Designing an antibody Fv against a Hahella DUF2793 protein

Our target is a DUF2793 domain-containing protein from Hahella, possibly a single domain of it: MSARTDPNLGLNYGWSTGESGWAAGMDANLKRLGALVGLSVKGRHTSAPPATAQEGDRYLIPVNATGEWENKAGQVAVRIQNAWDYYTPQTGWLCFVEEEARLCAYTGTDWSAGVSL

We start from this Fv, with its heavy chain (HC) and light chain (LC) each numbered sequentially: VH: DVQLQESGPSLVKPSQTLSLTCSVTGDSITRYNWSWIRKFPGNRLEYMGYVYNKDNKFYNPSLKSRISITRDTSKNQYYLDLNSVTTEDTATYYCANAAGDYWGQGTLVTVSA VL: DIVLTQSPATLSVTPGNSVSLSCRASQSVYIQLHWYQQKSHESPRLLIKYARERASGIPSRFRGRGRGTRFRLSINSVETEDFGMYFCQQILEDPLTFGGGTKLEIK

Co-folded model of the target and the binder:
Amino acid sequence: MSARTDPNLGLNYGWSTGESGWAAGMDANLKRLGALVGLSVKGRHTSAPPATAQEGDRYLIPVNATGEWENKAGQVAVRIQNAWDYYTPQTGWLCFVEEEARLCAYTGTDWSAGVSL
Amino acid sequence: DVQLQESGPSLVKPSQTLSLTCSVTGDSITRYNWSWIRKFPGNRLEYMGYVYNKDNKFYNPSLKSRISITRDTSKNQYYLDLNSVTTEDTATYYCANAAGDYWGQGTLVTVSA
Amino acid sequence: DIVLTQSPATLSVTPGNSVSLSCRASQSVYIQLHWYQQKSHESPRLLIKYARERASGIPSRFRGRGRGTRFRLSINSVETEDFGMYFCQQILEDPLTFGGGTKLEIK
Repeated sequence: MSARTDPNLGLNYGWSTGESGWAAGMDANLKRLGALVGLSVKGRHTSAPPATAQEGDRYLIPVNATGEWENKAGQVAVRIQNAWDYYTPQTGWLCFVEEEARLCAYTGTDWSAGVSL
Repeated sequence: DVQLQESGPSLVKPSQTLSLTCSVTGDSITRYNWSWIRKFPGNRLEYMGYVYNKDNKFYNPSLKSRISITRDTSKNQYYLDLNSVTTEDTATYYCANAAGDYWGQGTLVTVSA
Repeated sequence: DIVLTQSPATLSVTPGNSVSLSCRASQSVYIQLHWYQQKSHESPRLLIKYARERASGIPSRFRGRGRGTRFRLSINSVETEDFGMYFCQQILEDPLTFGGGTKLEIK
């Protein structure tokens, strides 16, 4: 039986004492927390996954993205282990957009224009 | 840590193919995207191209169909082939990861009759 | 292709003084610009990522700033090991391109 999933951030919890197989769920939690806590993205104007991305780089995928990012507009892309992990935002998620120096919020349909910091 | 070493001939005749190898130690080449950069006399740098997941490639249009970049994951190496060279291809050739944080020492290749 | 124009071509400085190097892009590259140092007989070394983030192991006297089309690299209190070539690189679009470089030399 798999663990429960937290309804707000999607974290796995609720393993029984001594349960085997918990490590995969915990690794997924740690990757999700590492991607989303203190969320800061390089930008939101990069149309395709950059081959130059470094481990840990994060982006907001723009509309009309191409390549692997096609049809993922609005998602958070995270470069990890030479691949991309994707996270769908929920209303109220905050994100600092480094190329704009703006703090933005997910409104439920898109990322806001944000406020300058 | 990750180390890169270029190897290949230092002298190539015009019209021949320049072939270089980059040997990577300290990590698997599958963890990075890999590039070749060259520096001409006079300190001009040119990004030649890169190879990434599933042997997808980008080649600088200035090199047209003369360039090929390939990799061999079992040997932990990647390669540059530059066809039909001229004296204008004389340069120091560097292998590097595409993110730019690991570079080889560079190898001078002279194209001369 | 995105052209990067670096100025000045050569900059003479007495150790201990501070300098600022310029890189101008022919179109906006947002923050997708790196700075490299290359000393004589060495390979390039990544100094600054994404216009302002120091790469691992880079001393705090190196600072990058800018976005869009205008970028600067500052070196506070230049040390003797800092002399050499400095290149900017845009990473926004293929083909990736470098600036023509600035030579930092002892005055």

All structures here are modelled, and all binding effects are predicted by scoring them rather than measured.

We begin with LC Ile31 to Val, in CDR-L1, and predicted affinity is lower. Isoleucine lies against the target's Glu98 and Glu99, whereas valine, one carbon shorter, reaches only Glu99. Reach seems to matter here, and a hydrogen bond gained between HC Asp101 and target Gln54 does not compensate. The starting design remains the parent.

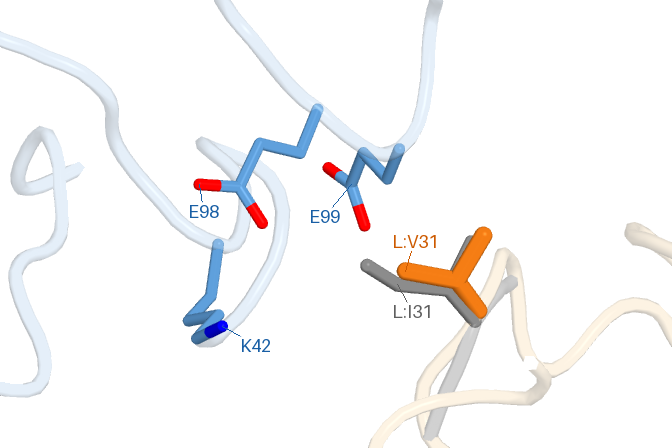
LC Ile31 to Val near target Lys42, Glu98 and Glu99, with the old side chain gray, the new one orange and target residues blue. Here and below, any dashes link polar atoms that lie close in one sampled model; the discussion ignores those that don't recur across predictions.

The next variant combines LC Ile31 to Tyr, LC His34 to Leu and LC Ile91 to Ser. It is predicted to weaken binding greatly, and cannot be placed reliably on the target. Serine may be too small to cover target Thr52 as isoleucine does, but we cannot separate the three replacements.

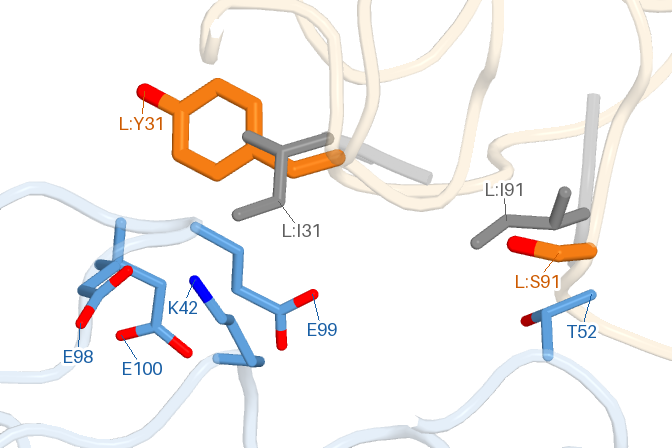
LC Ile31 to Tyr and LC Ile91 to Ser, with target Lys42, Thr52 and Glu98 to Glu100.

Now take LC Glu53 to Arg with LC Leu96 to Phe. The pair is predicted to be deleterious. In CDR-L2, the glutamate forms a salt bridge with target Lys42 while sitting near the like charge of target Glu98. Arginine reverses this, pairing with Glu98 and facing Lys42. The phenylalanine adds packing on target Ala51 and Thr52, so the Lys42 bridge may be the more valuable one.

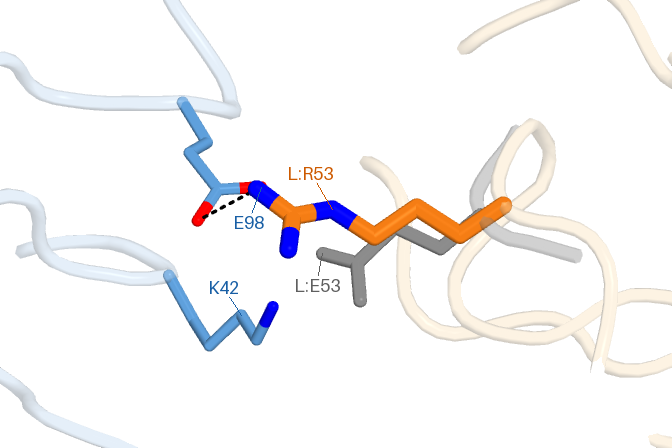
LC Glu53 to Arg beside target Lys42 and Glu98.

Replacing LC Tyr30 with Phe, LC Ile31 with Ala and LC Tyr50 with Leu gives a much lower predicted affinity. In the parent, these residues together cover the target's Lys42, His45, Asp57, Glu98 and Glu99. Trimming all three plausibly removes too much surface, though the modelled complex is too uncertain to show this.

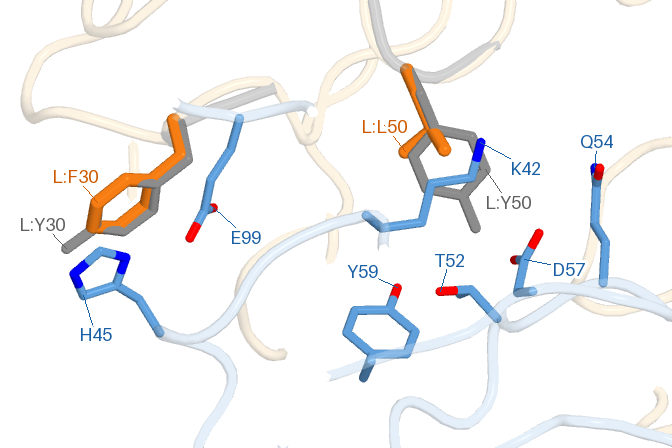
LC Tyr50 to Leu and LC Tyr30 to Phe, overlaid on the parent's pose near target Lys42, His45, Asp57 and Glu99.

What about LC Ile31 to Leu together with LC Glu53 to Arg? This variant is inferior by the score. Leucine, like valine, keeps target Glu99 and loses Glu98, so shape may count as well as length. Arginine again faces the positive charge of target Lys42. New contacts from HC Ala99 and LC Gln32 do not make up the difference.

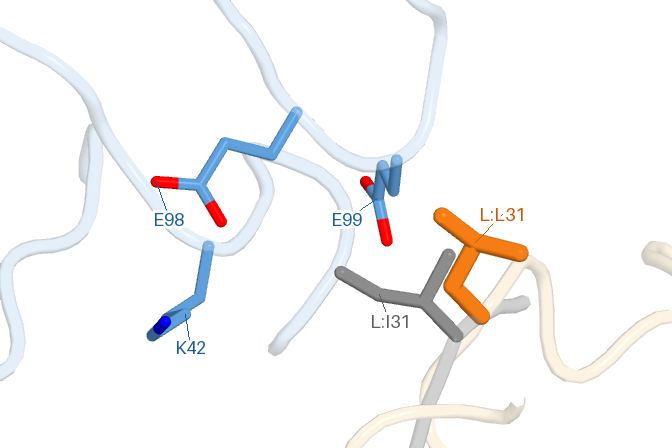
LC Ile31 to Leu with target Lys42, Glu98 and Glu99.

Over in CDR-H2, HC Asn56 to Asp is predicted to be neutral. Neither residue makes a lasting contact with the target, which probably explains why the added charge matters so little. We keep the parent.

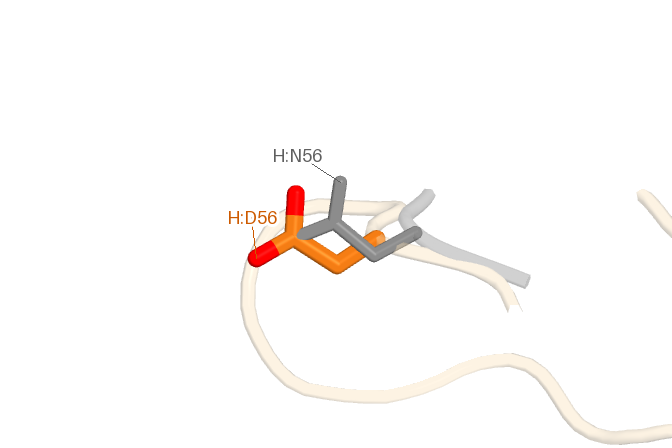
HC Asn56 to Asp, with no target residue near enough to draw.

Then come HC Tyr50 to Leu, LC Tyr50 to Trp and LC Leu96 to Ile, which together are expected to reduce affinity sharply. No dependable binding pose emerges. The heavy-chain tyrosine normally rests on target Ala51, and the light-chain one on Lys42 and Asp57, so two separate patches are disturbed at once.

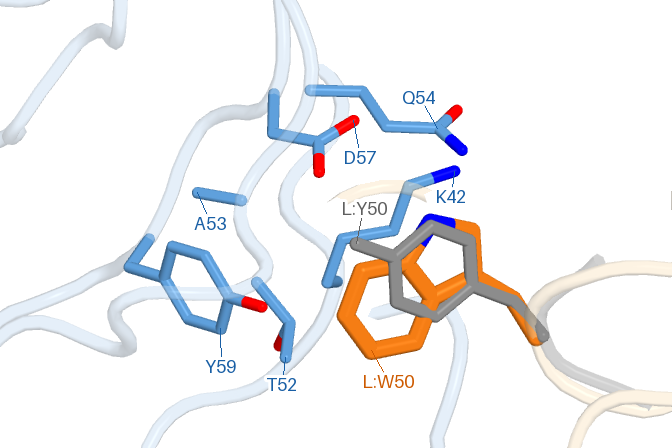
LC Tyr50 to Trp, overlaid on the parent's pose near target Lys42, Asp57 and Tyr59.

With HC Arg31 to Ile and HC Tyr50 to Ile, the variant is far inferior by the score, and its placement is uncertain. The arginine only grazes target Asn82, while the tyrosine lies on Ala51. Both variants with an aliphatic residue at HC 50 fare badly, hinting that a flat ring suits it, although neither isolates that replacement.

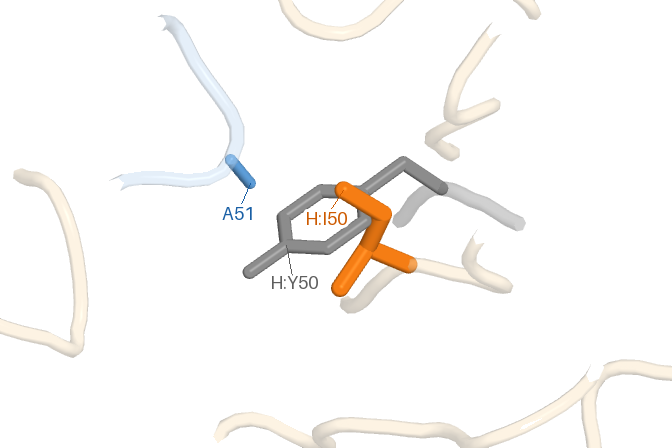
HC Tyr50 to Ile beside target Ala51.

Next we have HC Arg31 to Thr, HC Asn53 to Gly and LC Leu96 to Arg. Predicted affinity is far lower, and the model finds no convincing complex. All three original residues touch the target only lightly, so lost contacts explain little. One possibility is that arginine's bulk and charge fit poorly beside target Ala51 and Thr52.

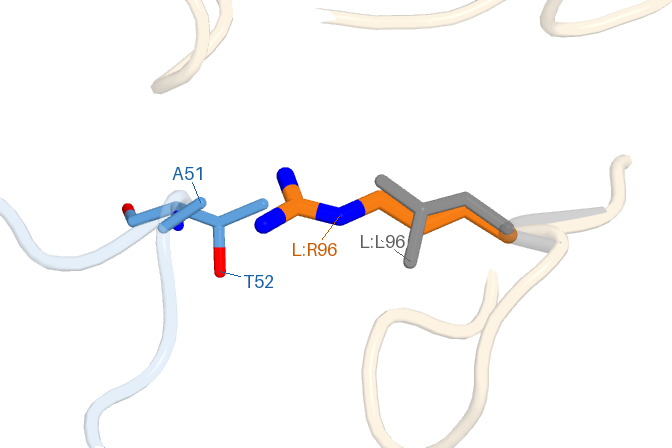
LC Leu96 to Arg, overlaid on the parent's pose beside target Ala51 and Thr52.

HC Arg31 to Thr appears again, now with LC Ile31 to Arg and LC Arg52 to Lys. The combination is predicted to strengthen binding. HC Thr31 makes a backbone hydrogen bond to target Asn82. LC Arg31 keeps the packing on target Glu99 and hydrogen bonds to the backbone of Glu98; a long, positive side chain plausibly suits this acidic loop. LC Lys52 gives up a marginal contact with Glu98. Nearby, LC Gln32 gains hydrogen bonds to target Glu99 and the Lys42 backbone, and HC Asp101 gains one to target Gln54. The credit is shared, and all three replacements enter the new parent.

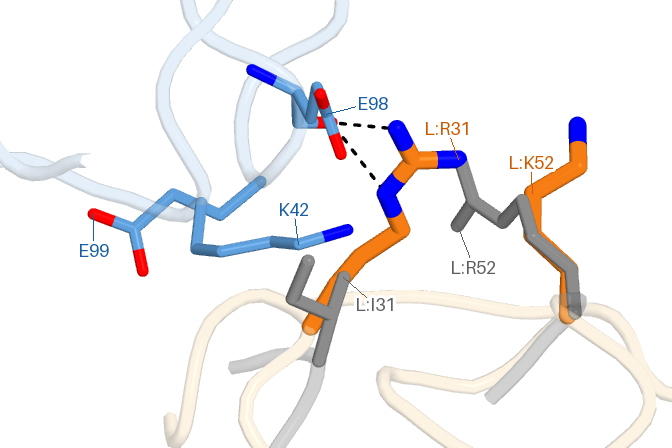
LC Ile31 to Arg and LC Arg52 to Lys, with target Lys42, Glu98 and Glu99.

On that parent, HC Tyr50 to His is expected to enhance affinity. Histidine still lies on target Ala51, but now HC Asn33 and HC Tyr52 pack there too, and HC Tyr52 hydrogen bonds to the backbone of target Pro49. The smaller ring may let its neighbours close around this loop. We carry the histidine forward.

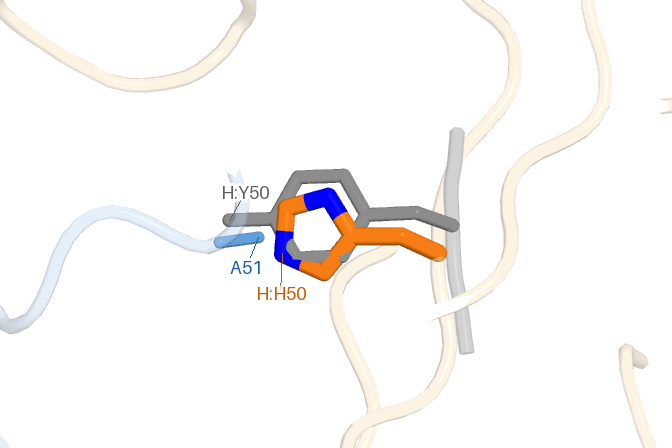
HC Tyr50 to His beside target Ala51.

On the other chain, LC Tyr50 to Phe leaves predicted affinity about the same. Removing the hydroxyl costs hydrogen bonds to target Asp57 and Tyr59, while the ring stays against Lys42. Apparently the ring supplies most of the value, perhaps because those bonds only replace bonds to water. The parent is unchanged.

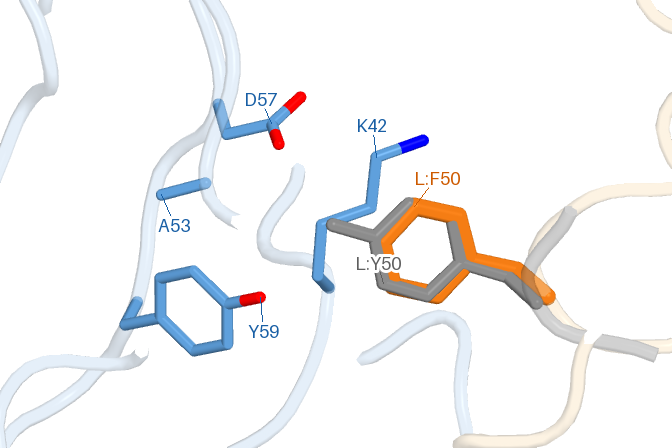
LC Tyr50 to Phe with target Lys42, Ala53, Asp57 and Tyr59.

Consider HC Asn33 to Ser, LC Arg31 to Leu and LC Gln32 to Lys. These are predicted to be strongly deleterious, leaving no trustworthy pose. In the parent, the asparagine bonds to the backbone of target Ala51, the arginine packs on Glu99, and the glutamine links Glu99 with the Lys42 backbone. An amide can both donate and accept hydrogen bonds, which lysine cannot, but any of the three could be responsible.

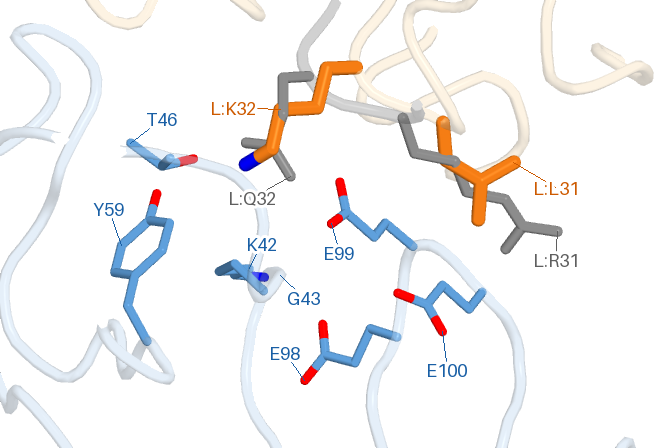
LC Gln32 to Lys and LC Arg31 to Leu, near target Lys42, Thr46 and Glu98 to Glu100.

Another variant carries HC Thr30 to Gln, HC Tyr52 to Trp and LC Gln32 to Glu, and is predicted to weaken binding substantially. HC Gln30 keeps the backbone bond to target Asn82. The tryptophan packs on target Ala51 and Arg79 but loses the bond to Pro49. LC Glu32 loses both of glutamine's hydrogen bonds, possibly repelled by target Glu99. The salt bridge from HC Lys54 to target Glu68 also disappears, and new bridges from LC Arg31 and LC Arg67 to the acidic loop do not offset the losses.

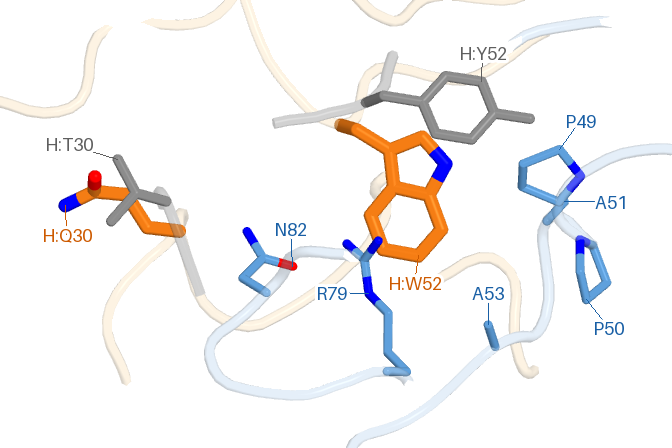
HC Tyr52 to Trp and HC Thr30 to Gln, near target Pro49, Ala51, Arg79 and Asn82.

We now pair HC Asp55 to Gly with LC Tyr50 to Phe, and the result is superior by the score. Phenylalanine again keeps only the packing on target Lys42. Since it was neutral alone, the gain probably comes from the glycine or from the combination. Neither residue at HC 55 holds a contact with the target, but glycine may let CDR-H2 settle differently: HC Asn53 now hydrogen bonds to target Arg79 and the Asn82 backbone, while HC Thr30 releases Asn82. LC Leu92 also gains packing on target His45. This becomes the parent.

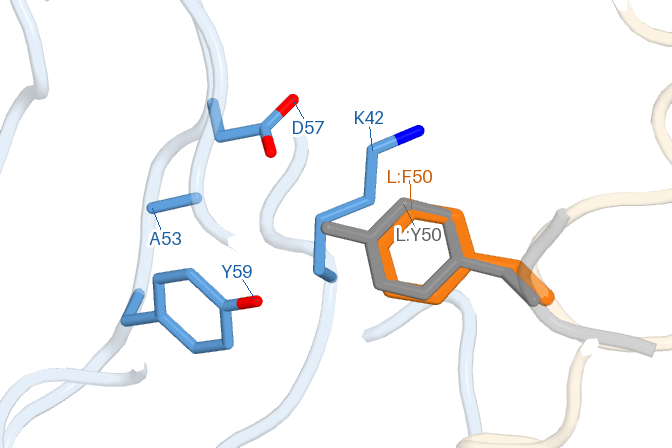
LC Tyr50 to Phe among target Lys42, Ala53, Asp57 and Tyr59.

With HC Ala99 to Gly, LC Phe50 to Trp and LC Leu92 to Ile, predicted affinity is lower. Glycine lacks the methyl group that lay against target Thr52 and Gln54, and isoleucine only brushes His45. Tryptophan keeps target Lys42 and adds Tyr59, but LC Lys49 loses its bond to target Gln54, and LC Gln32 trades the Lys42 backbone for target Thr46. The small packing losses seem to outweigh what the larger ring adds.

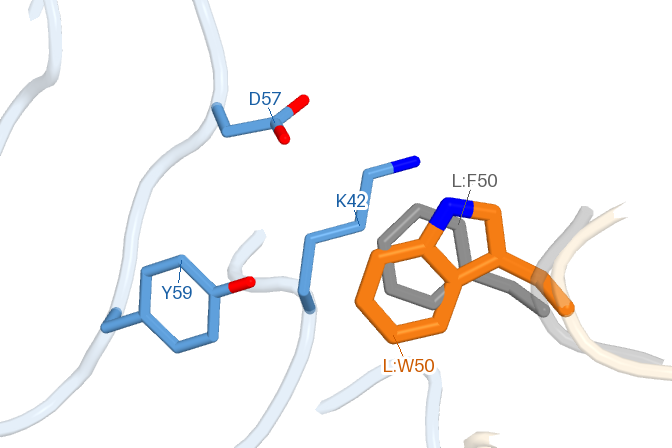
LC Phe50 to Trp with target Lys42, Asp57 and Tyr59.

The best design is therefore that last parent, with HC Thr31, His50 and Gly55, and LC Arg31, Phe50 and Lys52. It is far superior to the start by the score, and its interface is modelled with confidence: VH: DVQLQESGPSLVKPSQTLSLTCSVTGDSITTYNWSWIRKFPGNRLEYMGHVYNKGNKFYNPSLKSRISITRDTSKNQYYLDLNSVTTEDTATYYCANAAGDYWGQGTLVTVSA VL: DIVLTQSPATLSVTPGNSVSLSCRASQSVYRQLHWYQQKSHESPRLLIKFAKERASGIPSRFRGRGRGTRFRLSINSVETEDFGMYFCQQILEDPLTFGGGTKLEIK

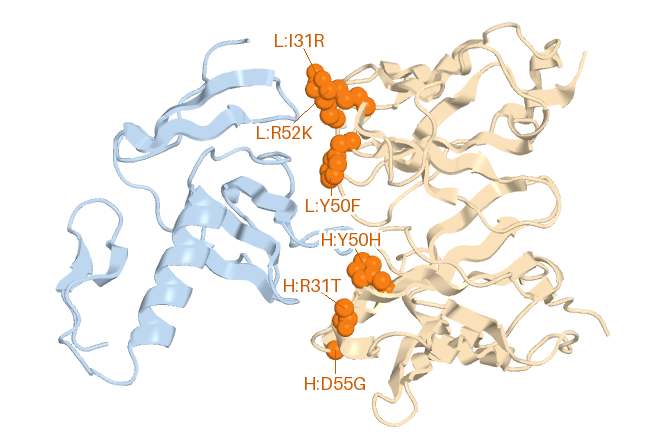
The final complex, with the target pale blue, the binder pale orange and side chains that differ from the start as orange spheres.

So what does this target want? Around its Pro49 to Gln54 loop, the predictions favor close packing and hydrogen bonds: a compact ring at HC 50, with HC Asn33, HC Tyr52, HC Ala99 and LC Ile91 alongside, and HC Asp101 and LC Lys49 bonding to target Gln54. Glycine at HC 55 appears to help HC Asn53 reach target Arg79 and Asn82, while HC Lys54 meets Glu68.

At the target's Glu98 to Glu100 loop, they favor arginine at LC 31 and a neutral amide at LC 32, supported by LC Arg67. Target Lys42 is best met by an acid at LC 53 and a six-membered aromatic ring at LC 50, hydroxyl optional, and target His45 by LC Tyr30 and LC Leu92.

The predictions argue against valine at LC 31 and, less firmly because these came in combination, against aliphatic residues at HC 50, a charge at LC 32, arginine at LC 53 and tryptophan at LC 50.